The target is a putative pre-16S rRNA nuclease.

Target sequence: MRLLALDVGERRIGLASGVAEVGTALPAGVLQRTRLAQDIRAVLDAARQRQSDVIVVGIPYLDGGEESSQTKQVRGFVRALRRETTLPVHVVDEAFTSVEAEGLLRDAGLQPSRDRGAVDEAAAVLILRRFLDARSET

Starting minibinder: METRRERLERQYRMTRIGLMQLMGMLAEVERQPDTEETRARRKQLRLQIFFAQRGIDRLAAKIRAA

The predicted pose of the binder on its target:
Amino acid sequence: MRLLALDVGERRIGLASGVAEVGTALPAGVLQRTRLAQDIRAVLDAARQRQSDVIVVGIPYLDGGEESSQTKQVRGFVRALRRETTLPVHVVDEAFTSVEAEGLLRDAGLQPSRDRGAVDEAAAVLILRRFLDARSET
Amino acid sequence: METRRERLERQYRMTRIGLMQLMGMLAEVERQPDTEETRARRKQLRLQIFFAQRGIDRLAAKIRAA
């Protein structure tokens, strides 16, 4: 089962890919956002190119599970994505993934403030890892 | 039916193969001229190698605990 995970931001979409049977979660690039319809097509092209069976999207809830305008925007993205594909689209709570992603990039010798795309990719890796870990516990 | 330990060991072997492939790809790109494109590819491959190594370390720890 091949997976593509998304960290959907305002300007960019961070990508991660993996194989459930292998348990991998690796950075898979960054898409620059344009218009919603074009963004959906770019995501589905990336999924097709990688032969993805499943899409995973992080939902940026606030502390305590509250919704922000960003939360609502990302849920709107998920609804639009589901209308354009027959692939399963799963969601994962991504609280604190940005802070964790920045820490990981510093450990890798990168400066998060100088490479926002790498932060987005690292956040997508963490989203995919959360999804895979949750499934292996069941 | 595959046991938990057998699954973890298979995942470990497969992830190590993937790391070796990424390292080979980086070595190839490092032989290419320094351009904006090849710099971006090296950076992406180094990031992938970093996360692949973390995945290997995580699996190794789980195998020791199993």

Every structure and outcome here is a prediction, and none rests on measured binding.

## Mutant 1: Q11Y, R58E

With the starting design as the template, what do Q11Y in its first helix and R58E in its second do?

Result: The mutant comes out behind in the prediction. Y11 keeps glutamine's contact with target V22 and adds target E21, but E58 gives up the salt bridge to target D133 and the packing against target R129. The template stays until a mutant beats it.

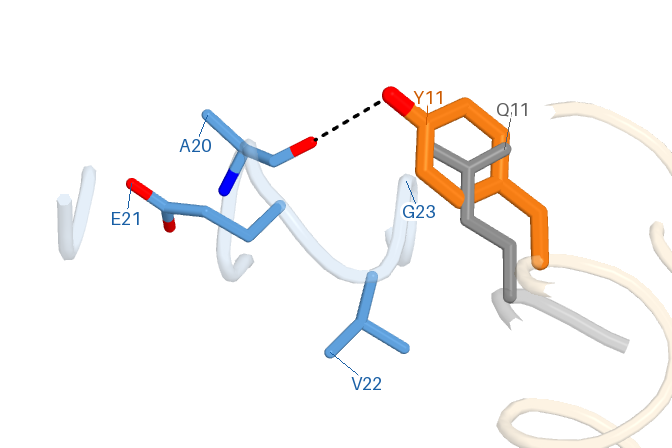
Q11Y near target E21 and V22, with the old side chain gray, the new one orange and target residues blue. The close-ups each come from a single predicted structure, whose polar contacts are dashed; the text follows the consensus of the predictions, so the two can differ.

## Mutant 2: Q48T, F50V

How do two smaller, branched side chains, Q48T and F50V, fare in the second helix?

Result: They come out far behind, with no reliable predicted placement. In the template, Q48 hydrogen-bonds to the backbone of target P27, and F50 covers target L104, D107 and A108. The shorter replacements probably cannot reach as far.

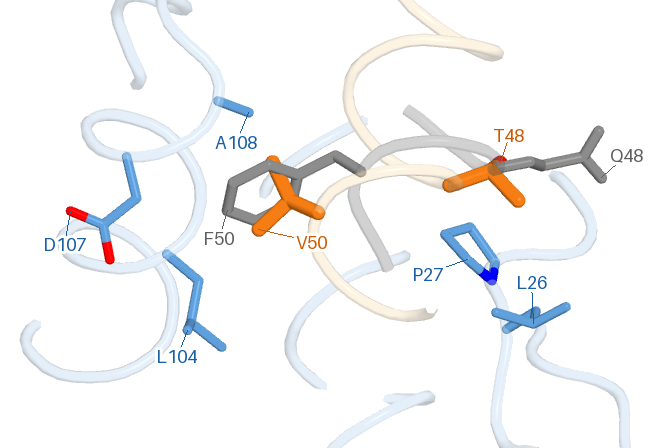
Q48T and F50V beside target P27, L104, D107 and A108.

## Mutant 3: Q44S, F50N

What about small polar residues, Q44S and F50N?

Result: The prediction puts this mutant far behind and leaves its docking uncertain. Serine may be too short for Q44's hydrogen bond to target E121, while asparagine lacks the broad nonpolar face that F50 presents to target L104.

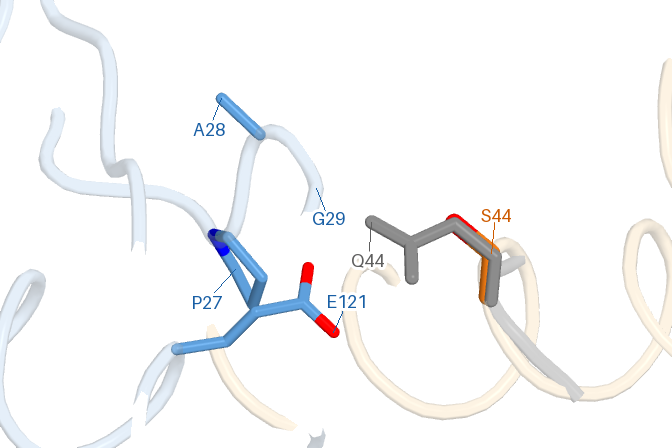
Q44S, laid onto the template's pose, near target P27 and E121.

## Mutant 4: Q44R, R54L

Suppose Q44R adds an arginine and R54L removes one. What follows?

Result: This pair comes out behind. Despite its complementary charge, R44 only grazes target E121 and G29, and glutamine's hydrogen bond is gone. L54 rests against target L104 as arginine does, so position 44 seems the likelier cause.

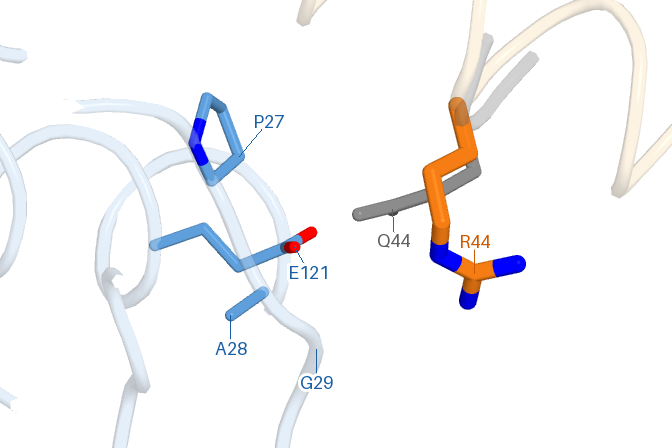
Q44R near target G29 and E121.

## Mutant 5: Q11L, F51M

Where do Q11L and F51M leave the design?

Result: It comes out far behind, and no dependable complex emerges. The template's F51 sits among target P27, L104, A122 and V125. Flexible methionine may fill that nonpolar pocket less well, though Q11L could contribute too.

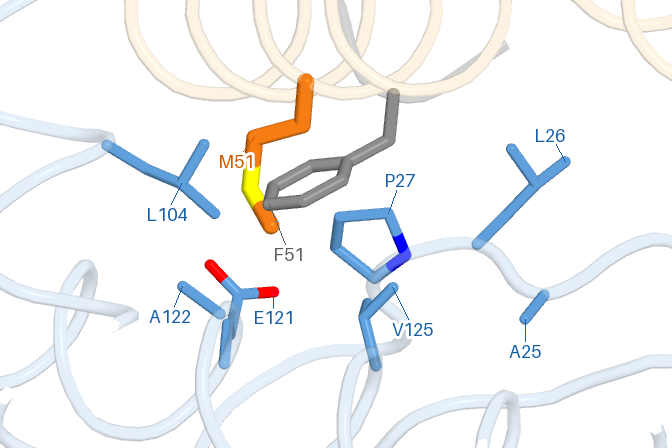
F51M among target P27, L104, A122 and V125.

## Mutant 6: Q11K, R58E

What if R58E is paired with Q11K?

Result: Mutant and template come out about level, so the template stays. K11 keeps the contact with target V22, while E58 loses the bridge to target D133 and only brushes target R129. Either that bridge is dispensable or lysine compensates. Mutant 1 differs only at position 11, so alongside E58 the prediction prefers lysine to tyrosine.

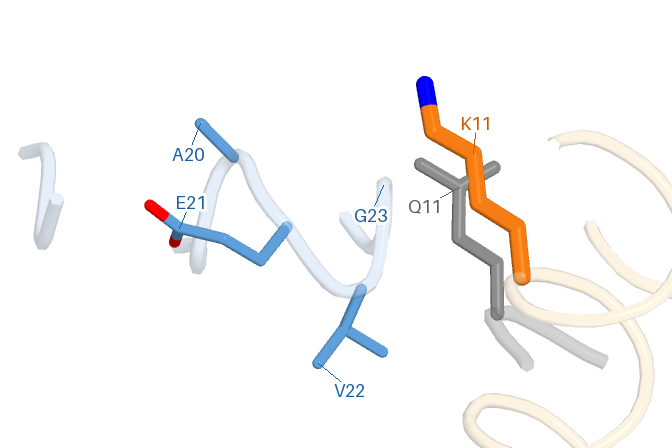
Q11K beside target E21 and V22.

## Mutant 7: M25Q, G55Y

What happens with M25Q in the first helix and G55Y in the second?

Result: The mutant comes out far ahead in the prediction. G55 has no steady partner, whereas Y55 hydrogen-bonds to the backbone of target V22 and G23 and lies against target G23, T24 and R129. Binder R58 stops packing against that arginine. Neither residue at position 25 makes steady contact, so tyrosine's ring and hydroxyl probably explain the gain, although the changes are not tested separately. Both enter the template.

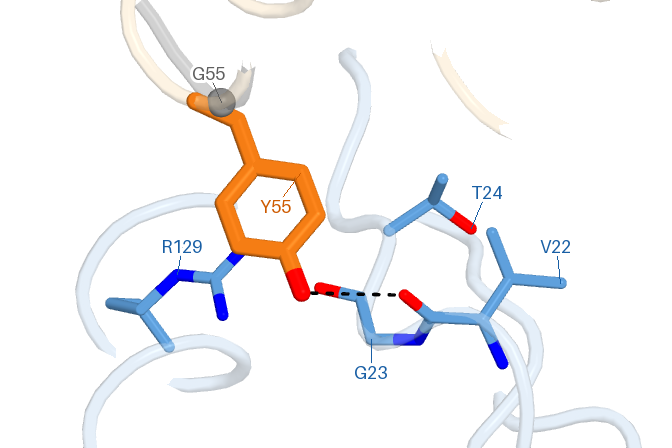
G55Y beside target V22, G23, T24 and R129.

## Mutant 8: T15W, Y55D

How does the new template respond to T15W and Y55D?

Result: These changes put it far behind. T15 only skims target V22 and T24; W15 hydrogen-bonds to the backbone of target V22 and G23 and meets target G23, T24 and L26. D55 trades tyrosine's contacts for a salt bridge to target R129. Binder R58 packs against that arginine again, and binder L47 loses its contact with target E121. The new contacts look reasonable and do not readily explain so large a drop.

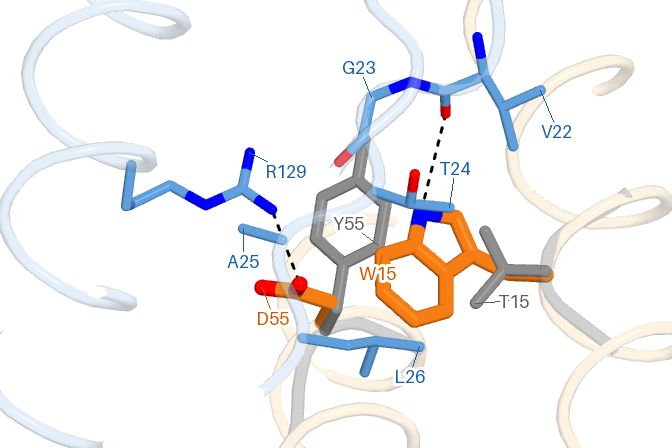
T15W and Y55D near target V22, G23, T24, L26 and R129.

## Mutant 9: Q44R, L47V

What comes of lengthening one side chain with Q44R and shortening another with L47V?

Result: The mutant lands far behind, without a trustworthy docked structure. In this template, Q44 hydrogen-bonds to target E121 and the backbone of target P27, while L47 touches target P27, A118 and E121. Arginine may fit that geometry poorly, and valine may leave a gap.

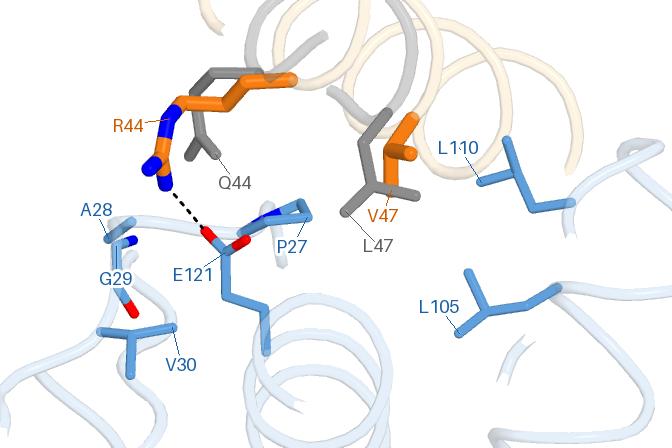
Q44R and L47V near target P27, G29 and E121.

## Mutant 10: L47A, Y55M

Which way do L47A and Y55M move the prediction?

Result: Far behind is where this mutant ends up, its position on the target unresolved. Alanine lacks most of the surface that L47 lays against target P27, and methionine has no hydroxyl to offer the backbone of target V22 and G23. Either loss could matter.

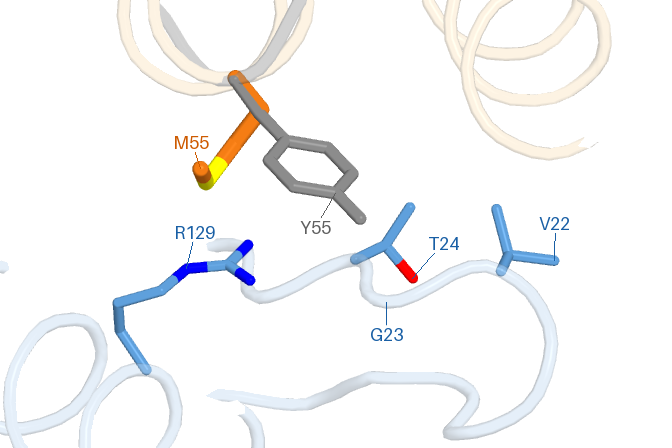
Y55M, laid onto the template's pose, near target V22, G23, T24 and R129.

## Mutant 11: R10N, T15F

What do R10N and T15F, both in the first helix, bring?

Result: The prediction places them far behind and settles on no clear arrangement. Asparagine may fall short of the target E21 backbone, to which R10 hydrogen-bonds. Phenylalanine might crowd the area around target V22 and T24, where binder Y55 already sits.

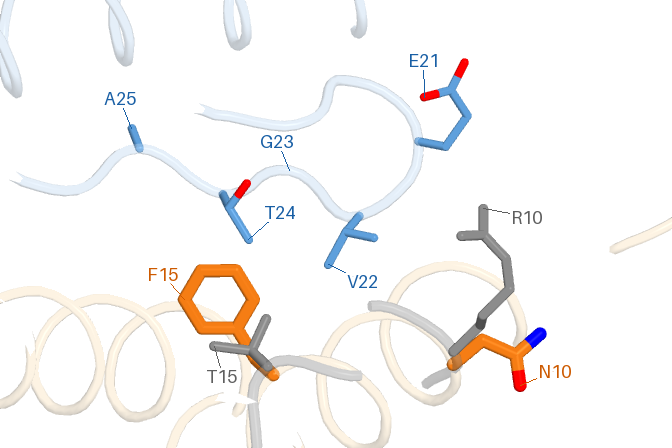
R10N and T15F near target E21, V22 and T24.

## Mutant 12: Q11D, F51W

How about an acid, Q11D, together with a larger ring, F51W?

Result: This combination comes out far behind, with docking too uncertain to interpret. Tryptophan may overfill F51's pocket by target A122 and V125. Aspartate replaces a glutamine resting on target V22 and could be repelled by nearby target E21.

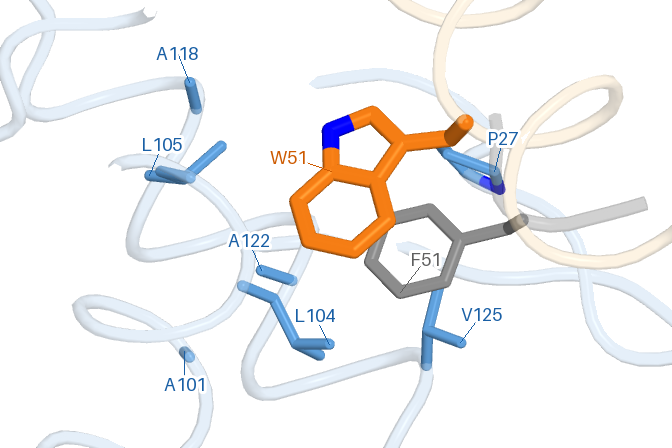
F51W among target P27, L104, A122 and V125.

## Mutant 13: R7L, R58Y

What happens when R7L and R58Y remove two positive charges?

Result: The design falls far behind and cannot be placed with confidence. In the template, R7 has only glancing contact with target S136, and R58 pairs with target D133. Mutant 6 loses that pairing and stays about level, so these contacts alone do not explain the result.

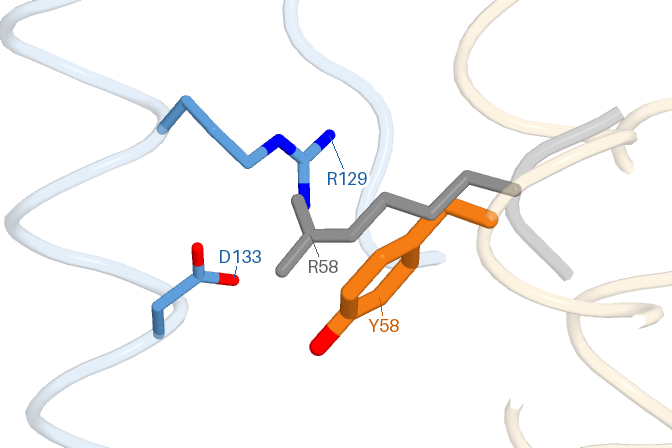
R58Y near target R129 and D133.

## Mutant 14: Q48F, F50V

What if Q48F and F50V shift a phenylalanine along the helix?

Result: The mutant comes out far behind, lacking a convincing bound orientation. The F48 side chain cannot make glutamine's hydrogen bond to target P27, and V50 offers less surface to target L104 and A108. Every mutant replacing F50 trails badly, though each carries a second change.

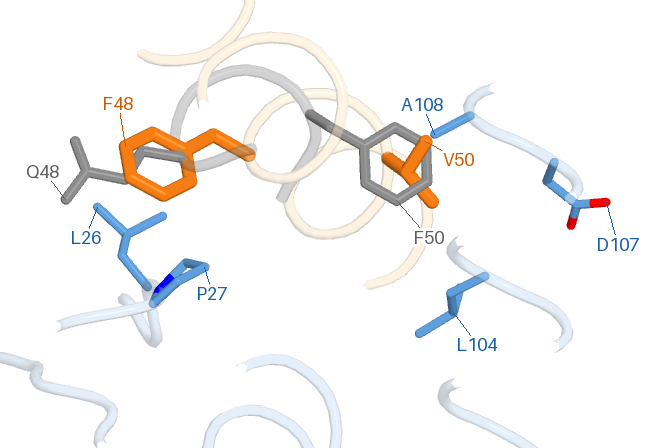
Q48F and F50V near target P27, L104 and A108.

## Mutant 15: F51V, R58T

Where do F51V and R58T stand against the template?

Result: They are far behind in the prediction, which yields no firm placement. Valine probably underfills F51's pocket between target P27 and V125, and threonine cannot form a salt bridge with target D133. Together with the methionine and tryptophan mutants, this suggests a pocket sensitive to shape.

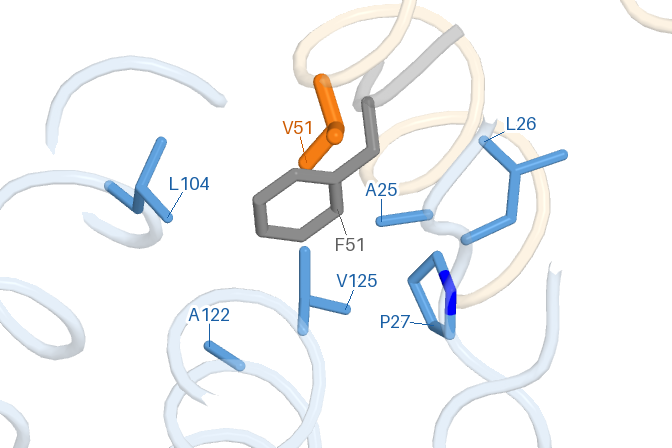
F51V among target P27, L104, A122 and V125.

## Mutant 16: K43Y, Q44R

What is the effect of moving a positive charge one position with K43Y and Q44R?

Result: The mutant comes out behind. Y43 exchanges lysine's salt bridge to target D115 for packing against target L110, D115 and A118. R44 bridges to target E121 but loses the backbone hydrogen bond to target P27, and binder L47 parts from target A118 and E121. The new contacts apparently do not repay those lost.

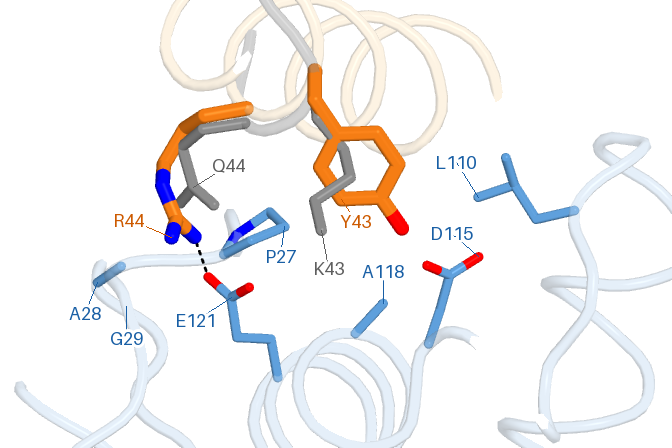
K43Y and Q44R near target L110, D115, A118 and E121.

## Mutant 17: Q44H, A52I

How do Q44H and A52I, both in the second helix, compare with the template?

Result: This pair comes out ahead in the prediction, and both changes are kept. H44 retains a hydrogen bond to target E121, though not to target P27, and binder L47 loses contact with target E121. I52 packs against target L26, which alanine scarcely reaches. That nonpolar contact plausibly supplies the gain, but neither change is tested alone.

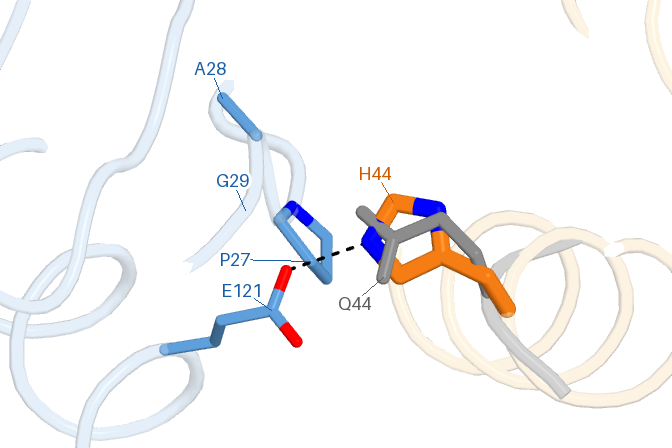
Q44H near target P27 and E121.

## What the target wants

Mutant 17 is the best design overall, far ahead of the start in the prediction. It carries M25Q, Q44H, A52I and G55Y.

Final sequence: METRRERLERQYRMTRIGLMQLMGQLAEVERQPDTEETRARRKHLRLQIFFIQRYIDRLAAKIRAA

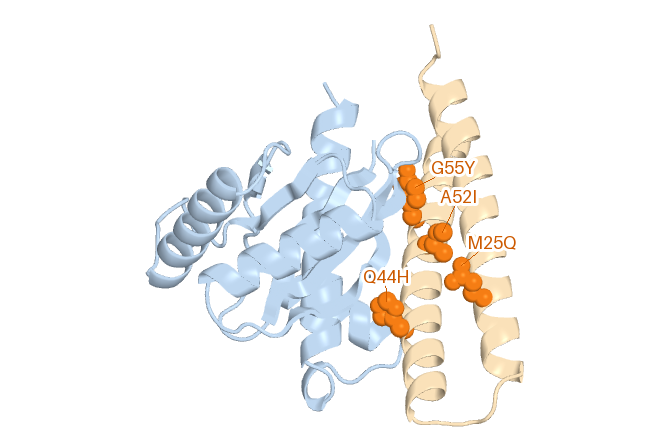
The final complex, with the target pale blue, the binder pale orange and side chains that differ from the start as orange spheres.

The predictions favor an interface carried mainly by the binder's second helix, although paired changes make each position's role an inference. Its center is nonpolar: leucine at 47 against target P27, phenylalanine at 50 over target L104 and A108, phenylalanine at 51 in the pocket by target A122 and V125, and isoleucine at 52 against target L26. Tyrosine at 55 adds both packing and hydrogen bonds to the target's backbone.

Around that center, the favored design has lysine at 43 for target D115, histidine at 44 for target E121 and glutamine at 48 for the backbone of target P27. From the first helix, R10 hydrogen-bonds to the backbone of target E21, while Q11 and M14 cover target V22.

The predictions disfavor mutants that shrink binder L47 or F50, replace Q48, F51 or Y55, or put arginine at 44 or a large ring at 15. They favor keeping the nonpolar center intact and enlarging the small residues beside it, at 52 and 55, to reach more of the target.